Scientist: The target is a DUF433 domain-containing protein from Chloroflexota: MLKQFKPSDLVVEVVNGEPYKYYPLGEHVVMAPGVCGGRPTFKYTRLEVEIVLVDLKAGYSIDDVIVDFQRSNLTKEAVQEAIDLAQEAFLTSSKSALPAAV

The starting nanobody, numbered sequentially, is: EVQLVESGGGVVQPGGSLRLSCAASGSTFSILVNAWYRQAPGKQRELVALILVSGRTNSADSVKGRFTISRVNAKDTVYLQMNSLRPEDTALYYCYMLKTADGYEYDYWGQGTLVTVSS

This is the structural model for those sequences.
């Protein structure tokens, strides 16, 4: 389960003279209203995290992913953060899957 | 300015085949990702298949072995070959392109082409 944001969590930066508004999931992964429907993207890009995770699930290395997305300035740290967020979401959600009073 | 023109949708019987195509016009931007997504009534849009700048392809587990994405760069056109179609493949299929120019990224969506699989 992803972090639940409040409106006050919105960050606004100026990027290339234009406002860039986002909710940070981490240092590298954001949910930016108006970018890809607000779905998780890598900060300052329109690259959805899903596209990268699908490539990793297919058995490709982080280095392979970075080669394909060099033009997005995708870094190993950003990809690792996406993996960590997916792991955290799964583990957090699973804590409530057991019946009560186990 | 950039338009994606999808075609190839239609009605087909289970076990049949269709080939979707999506041609981009009005863009000289570099391609990063081509993909097909689909959305069935009452469901969320899901990634079906993608092809990366390297030519590497990936597809959803539900369509693996049945759907193949391909691209002809000279035509700025992406295809989805859909074989062994099942009723659960019924959906509106969307072409997606992520492109880059001058340090900026641009995503483009087609209007969607309907695929109906029924006997």
């Amino acid at each position: 389960m992803l972090k639940q944001f409040k409106p006050s969590d919105l960050v606004v930066e100026v990027v290339n003279g234009e406002p860039y508004k986002y909710y940070p999931l981490g240092e590298h992964v954001v949910m930016a209203p108006g970018v890809c429907g607000g779905r998780p993207t890598f900060k300052y890009t329109r690259l959805e995290v899903e596209i990268v995770l699908v490539d990793l699930k297919a058995g490709y290395s982080i280095d392979d992913v970075i080669v394909d997305f060099q033009r997005s300035n995708l870094t190993k740290e950003a990809v690792q953060e996406a993996i960590d967020l997916a792991q955290e979401a799964f583990l957090t959600s699973s804590k409530s899957a057991l019946p009560a009073a186990v | 300015e950039v338009q994606l023109v999808e075609s190839g949708g239609g009605v087909v019987q289970p076990g049949g085949s269709l080939r979707l195509s999506c041609a981009a016009s009005g863009s000289t931007f570099s391609i990063l990702v081509n993909a097909w997504y689909r959305q069935a009534p009452g469901k969320q849009r899901e990634l079906v298949a993608l092809i990366l700048v390297s030519g590497r392809t990936n597809s959803a587990d539900s369509v693996k072995g049945r759907f193949t994405i391909s691209r002809v760069n000279a035509k700025d056109t992406v295809y989805l070959q859909m074989n062994s179609l099942r009723p659960e493949d019924t959906a509106l299929y969307y072409c997606y392109m992520l492109k880059t120019a001058d340090g900026y990224e641009y995503d483009y969506w087609g209007q969607g082409t309907l695929v109906t699989v029924s006997s």

Colleague: All structures and effects here are model predictions, untested by experiment.

Scientist: Round 1 changes the binder's leucine 32 to isoleucine and valine 33 to tyrosine, both in CDR1. What happens?

Colleague: The variant is a better predicted binder and becomes the working design. Ile32 trades the target's Arg71 for Phe69. Tyr33 keeps valine's contacts with target Ile51 and Phe69 and adds target Leu47. The ring plausibly covers this hydrophobic patch more fully, though either mutation could be responsible.

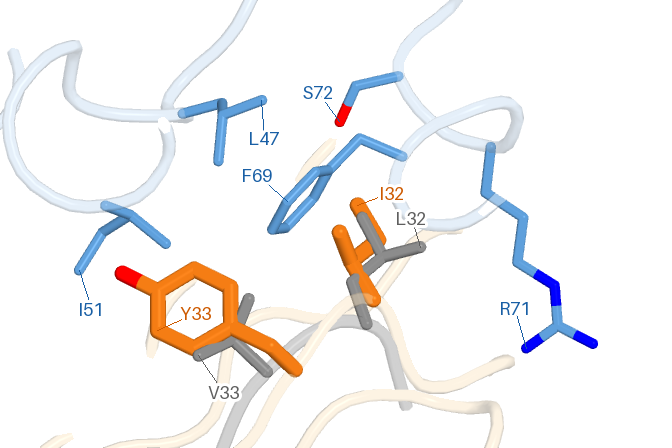
Tyr33 and Ile32 near target Leu47, Ile51 and Phe69, with old side chains gray, new ones orange and target residues blue. Throughout, dashed lines are the polar contacts of just the one model drawn; the discussion ignores those that don't recur across predictions.

Scientist: What about arginine 56 to lysine in CDR2, with glutamate 105 to aspartate in CDR3?

Colleague: That underperforms in silico. Lys56 keeps the salt bridge to target Asp68 but loses the one to Asp55. Asp105 still hydrogen-bonds to the target's Arg46 backbone but no longer to Ser72. Both charges are preserved, so shorter reach may be the problem.

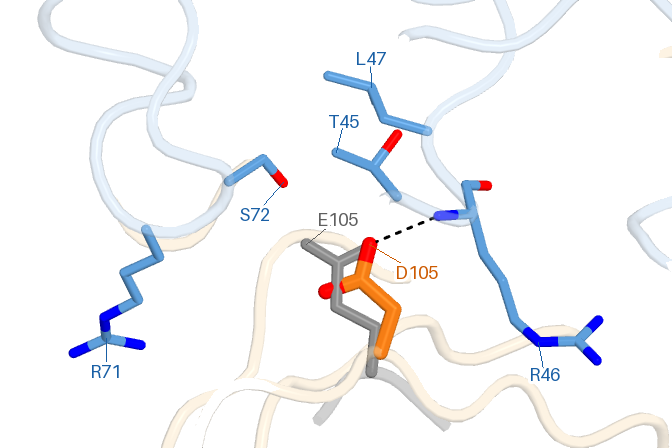
Glutamate 105 to aspartate, beside target Thr45, Arg46 and Ser72.

Scientist: Round 3 takes leucine 52 to aspartate in CDR2, with glutamate 105 to glycine and aspartate 107 to isoleucine in CDR3.

Colleague: It is a far poorer predicted binder, with no reliable pose. Leu52 lay against target Asp68 and Phe69, where an acid could be repelled. The other mutations remove the acidic side chains beside target Arg46, including Asp107's salt bridge.

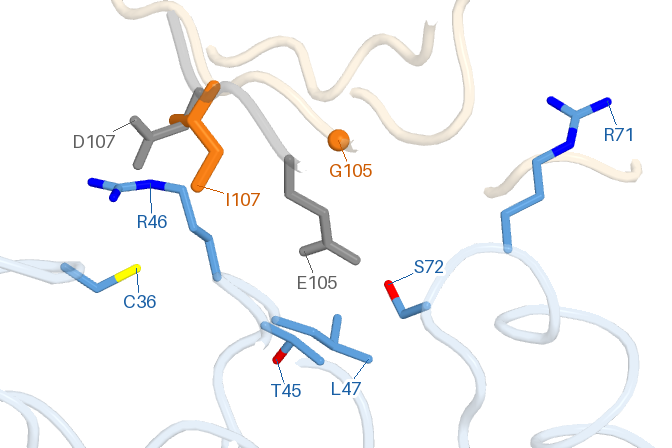
Gly105 and Ile107 laid onto the earlier pose, near target Arg46 and Ser72.

Scientist: And tyrosine 96 to phenylalanine with aspartate 107 to tyrosine, in CDR3?

Colleague: They underperform badly in silico. Position 96 goes from grazing target Arg46 to having no consistent contact. Tyr107 touches target Cys36 and Arg46 and hydrogen-bonds to the Gly34 backbone, which apparently cannot make up for the lost salt bridge.

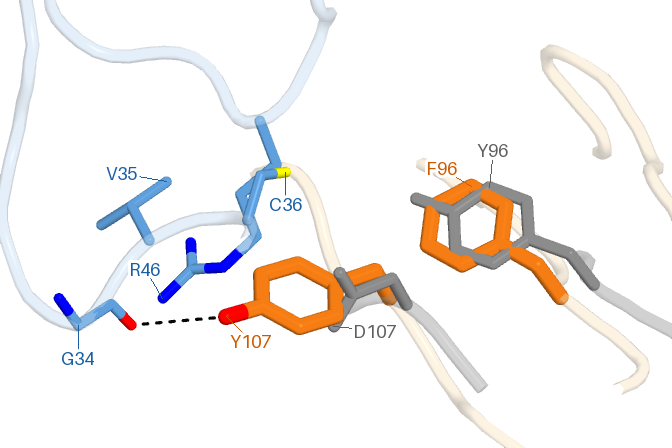
Tyr107 and Phe96 with target Gly34, Cys36 and Arg46.

Scientist: Round 5 changes valine 53 to threonine and arginine 56 to phenylalanine, in CDR2.

Colleague: The result is a much poorer predicted binder that cannot be placed confidently. Val53 rested on target Arg71, and threonine is similar in shape but more polar. Phenylalanine cannot replace Arg56's salt bridges to target Asp55 and Asp68, which may matter more.

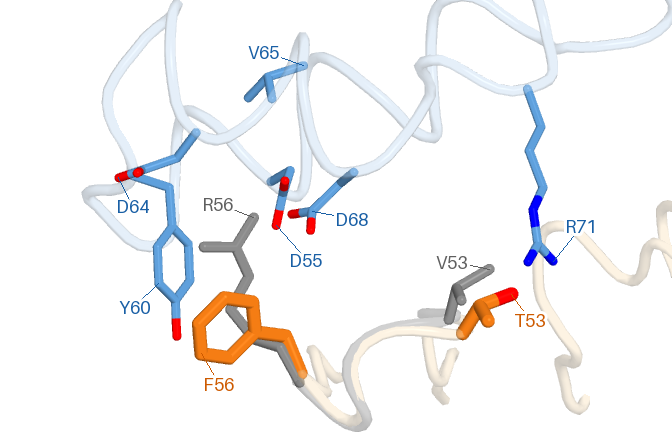
Phe56 and Thr53 laid onto the earlier pose, near target Asp55, Asp68 and Arg71.

Scientist: How about isoleucine 31 to serine and tyrosine 33 to histidine in CDR1, plus aspartate 107 to phenylalanine?

Colleague: This one underperforms severely in silico, and its pose is uncertain. Ile31 bonded to target Arg71 through its backbone, which serine could also do. Likelier costs are the smaller, more polar histidine on the hydrophobic patch and losing the charge opposite target Arg46.

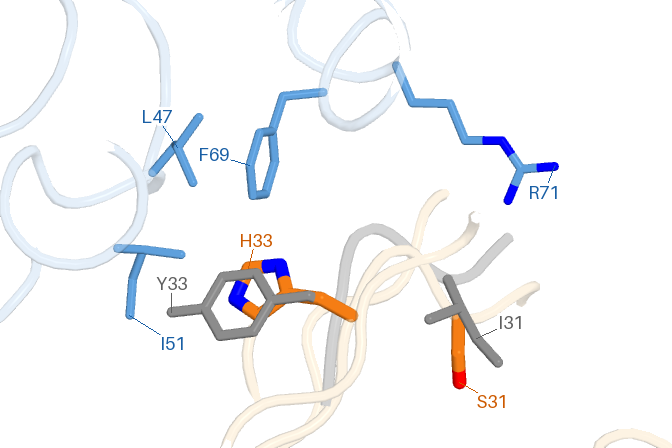
His33 and Ser31 laid onto the earlier pose, near target Ile51, Phe69 and Arg71.

Scientist: Round 7 combines tyrosine 33 to leucine with glutamate 105 to leucine and tyrosine 106 to phenylalanine in CDR3.

Colleague: It is a far poorer predicted binder, without a dependable pose. Leucine gives up the ring at 33 and cannot make Glu105's side-chain hydrogen bonds. Tyr106 only brushed target Arg46, so it seems the least likely cause.

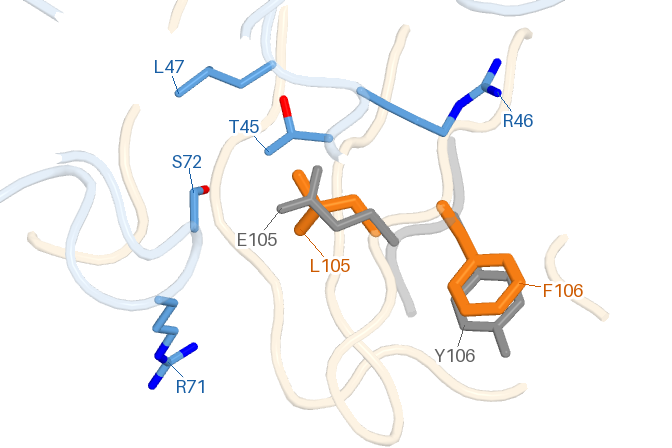
Leu105 and Phe106 with target Thr45, Arg46 and Ser72.

Scientist: What comes of leucine 50 to tryptophan in CDR2, arginine 56 to phenylalanine and aspartate 107 to tryptophan?

Colleague: The combination underperforms in silico. Trp50 keeps leucine's contact with target Ile51, adds Val54 and hydrogen-bonds to Asp55. Phe56 lies against target Asp55 and Tyr60, and Trp107 against Arg46, but neither can form a salt bridge. Added bulk seems a poor exchange for paired charges.

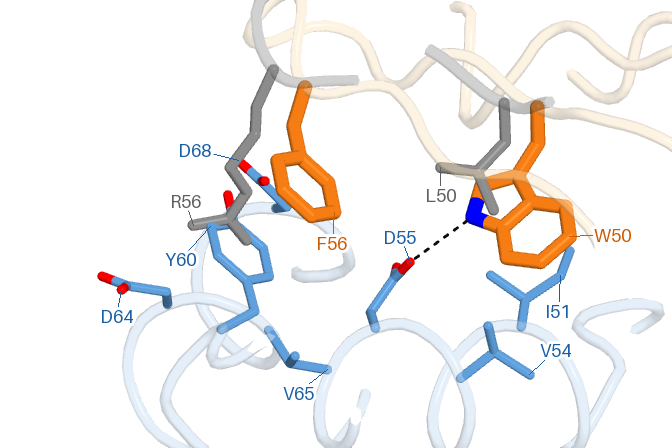
Phe56 and Trp50 with target Ile51, Val54, Asp55 and Tyr60.

Scientist: Round 9 takes leucine 52 to arginine and serine 54 to lysine, in CDR2.

Colleague: They perform about the same in silico, so the working design stays. Arg52 keeps leucine's packing and forms salt bridges with target Asp55 and Asp68. Lys54 touches target Val67, where serine had only skimmed Asp68. However, the binder's Arg56 swaps Asp55 for Asp64, so the new charges may mostly redistribute the pairing.

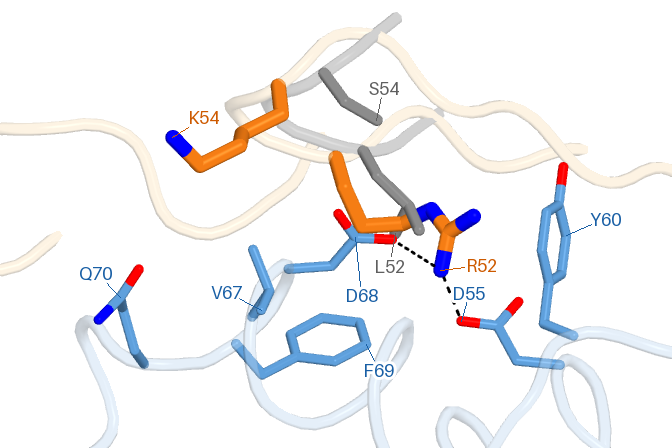
Arg52 and Lys54 with target Asp55, Val67, Asp68 and Phe69.

Scientist: And leucine 98 to valine with glutamate 105 to tyrosine, in CDR3?

Colleague: That is a much poorer predicted binder, with no trustworthy placement. Leu98 sat against the target's loop residues Arg46 and Leu47, which valine may be too short to reach. Tyrosine puts a bulky neutral ring where Glu105 bonded to that loop and Ser72.

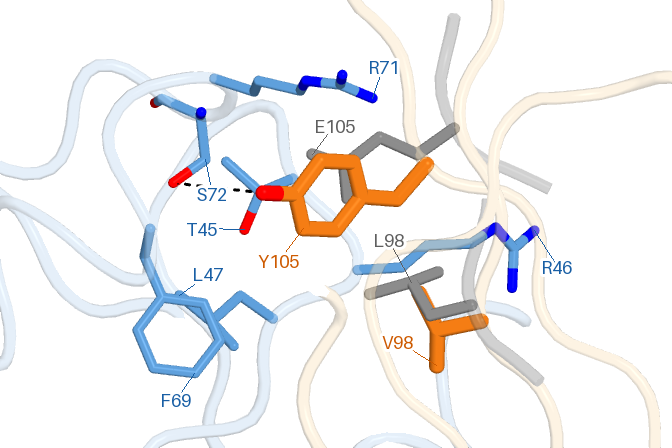
Tyr105 and Val98 with target Arg46, Leu47 and Ser72.

Scientist: Round 11 has tyrosine 33 to serine, serine 54 to valine and leucine 98 to isoleucine.

Colleague: In silico it underperforms by a wide margin, leaving the pose unresolved. Ser33 would cover little of the hydrophobic patch, and isoleucine's earlier branching may fit target Arg46 and Leu47 less well. Ser54 had little contact to lose.

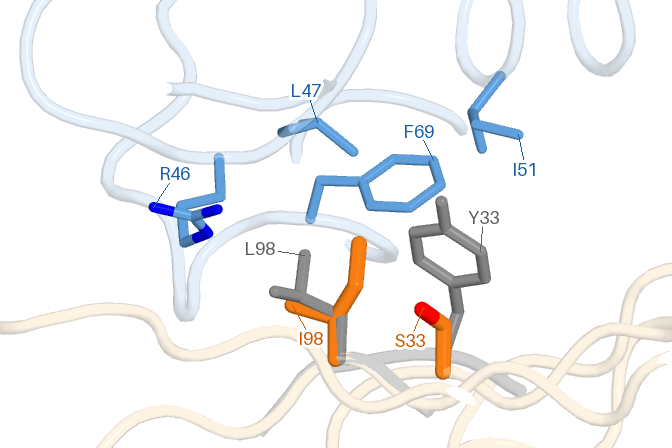
Ser33 and Ile98 laid onto the earlier pose, near target Leu47, Ile51 and Phe69.

Scientist: What about isoleucine 31 to valine, with valine 53 to proline and asparagine 58 to leucine in CDR2?

Colleague: This outperforms the working design in silico and replaces it. Val31 and Pro53 preserve their predecessors' contacts with target Arg71. Leu58 gives up asparagine's hydrogen bond to target Asp55 but packs against Val54, Asp55 and Tyr60. That nonpolar coverage may help, though no mutation is isolated. Meanwhile, the binder's Tyr33 keeps only its Ile51 contact.

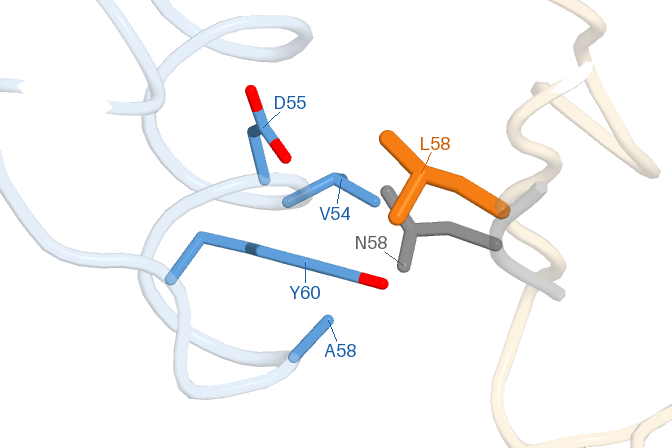
Asparagine 58 to leucine, beside target Val54, Asp55 and Tyr60.

Scientist: Round 13 changes isoleucine 32 to glutamate, tyrosine 33 to methionine and arginine 56 to tyrosine.

Colleague: It is a far poorer predicted binder, and no convincing pose emerges. Ile32 made only glancing contacts. Methionine removes the ring from target Ile51, while tyrosine forfeits the salt bridges to Asp55 and Asp68. Either loss could contribute.

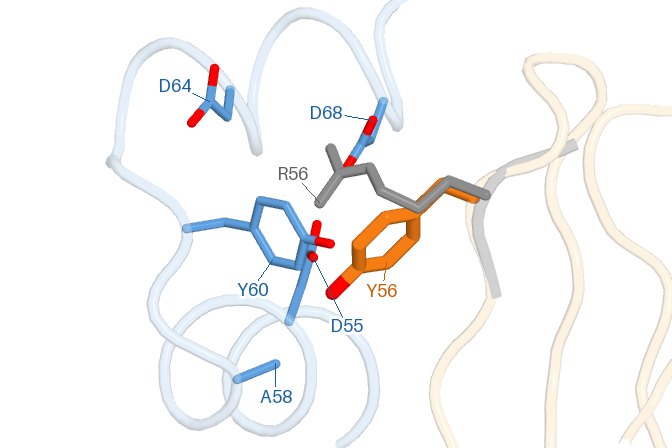
Tyr56 laid onto the earlier pose, near target Asp55, Tyr60 and Asp68.

Scientist: And arginine 56 to lysine with tyrosine 104 to isoleucine in CDR3?

Colleague: The pair makes a better predicted binder and is carried forward. Here Lys56 bridges target Asp55 and Asp68 and packs against Tyr60, so lysine can serve despite round 2. Ile104 loses tyrosine's hydrogen bonds to target Asn16 and the Val15 backbone, and hardly meets Asn16. The contacts don't explain the gain.

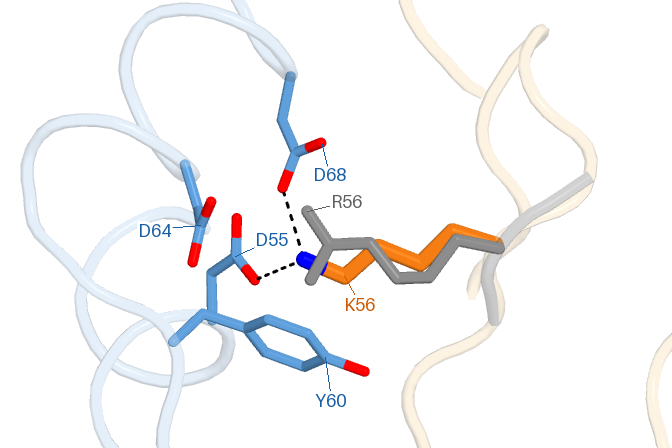
Arginine 56 to lysine, beside target Asp55, Tyr60 and Asp68.

Scientist: Round 15 takes serine 30 to glycine and isoleucine 32 to proline, in CDR1.

Colleague: They underperform heavily in silico, with no settled pose. Ser30 grazed target Arg71, and Ile32 now rests on it in the working design. Glycine loosens a backbone and proline constrains it, so the loop may change shape.

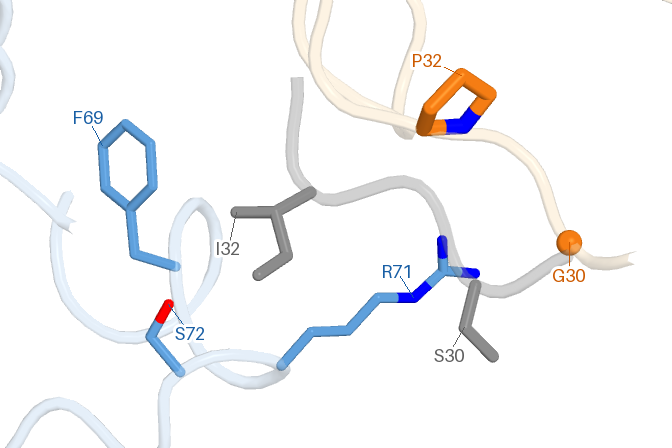
Pro32 and Gly30 laid onto the earlier pose, near target Phe69, Arg71 and Ser72.

Scientist: What about isoleucine 32 to valine, tyrosine 33 to threonine and leucine 98 to isoleucine?

Colleague: A much poorer predicted binder results, its position uncertain. The smaller residues at 32 and 33 probably cover less of target Arg71 and Ile51, and Ile98 changes the shape presented to Arg46 and Leu47.

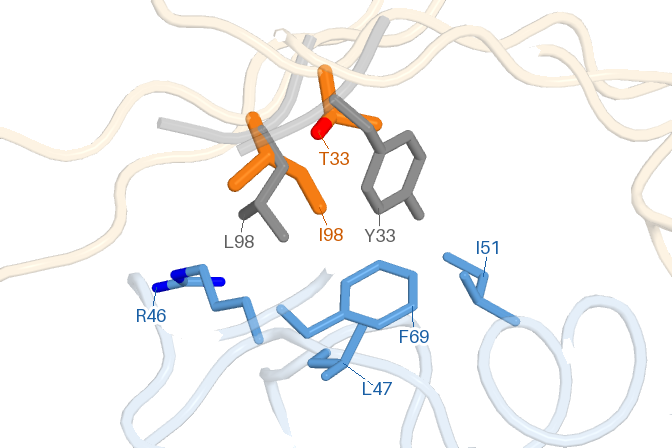
Ile98 and Thr33 with target Arg46, Leu47, Ile51 and Phe69.

Scientist: Round 17 changes leucine 52 to asparagine and leucine 98 to glycine.

Colleague: That underperforms sharply in silico and has no credible pose. Asparagine lacks the nonpolar surface that leucine or arginine offered target Phe69, and glycine leaves no side chain against Arg46 and Leu47. Both probably cost packing.

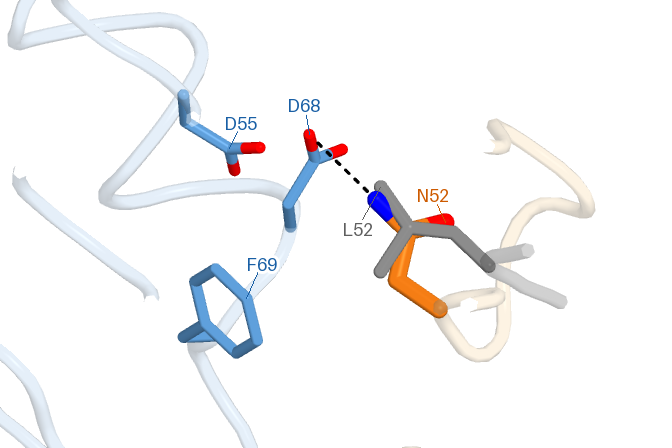
Asn52 laid onto the earlier pose, near target Asp55, Asp68 and Phe69.

Scientist: Which design is best overall?

Colleague: The one from round 14, a far better predicted binder than the start, with a confidently modelled interface. It carries Val31, Ile32, Tyr33, Pro53, Lys56, Leu58 and Ile104.

Its sequence is: EVQLVESGGGVVQPGGSLRLSCAASGSTFSVIYNAWYRQAPGKQRELVALILPSGKTLSADSVKGRFTISRVNAKDTVYLQMNSLRPEDTALYYCYMLKTADGIEYDYWGQGTLVTVSS

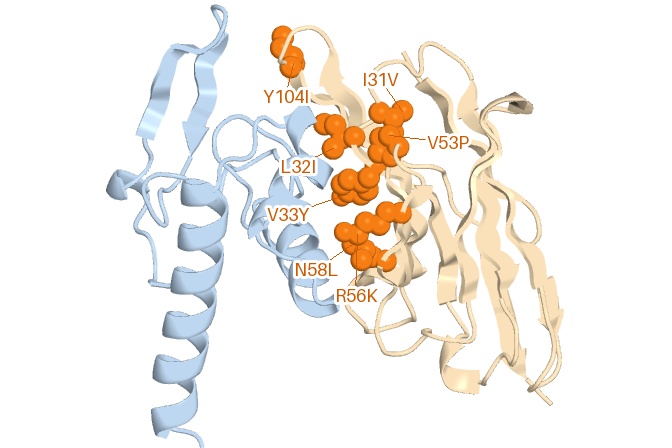
The final complex, target pale blue and binder pale orange, with side chains that differ from the start as orange spheres.

Scientist: So what does this target want from a binder?

Colleague: The predictions favor hydrophobic packing flanked by complementary charges. The binder's Tyr33, Leu50, Leu58 and framework Leu47 cover the target helix bearing Ile51 and Val54. Position 52 suits leucine, or possibly arginine, against target Phe69, while Val31, Ile32 and Pro53 meet Arg71.

They also favor lysine or arginine at 56 for target Asp55 and Asp68, and framework Asp61 pairs with target Lys57. Around target Arg46, they favor leucine at 98, glutamate at 105 and aspartate at 107.

They disfavor swapping the charges at 56, 105 or 107 for aromatic bulk, shrinking Tyr33, altering Leu98 or putting short polar residues at 52. Every round combined mutations, so these preferences are inferences from patterns.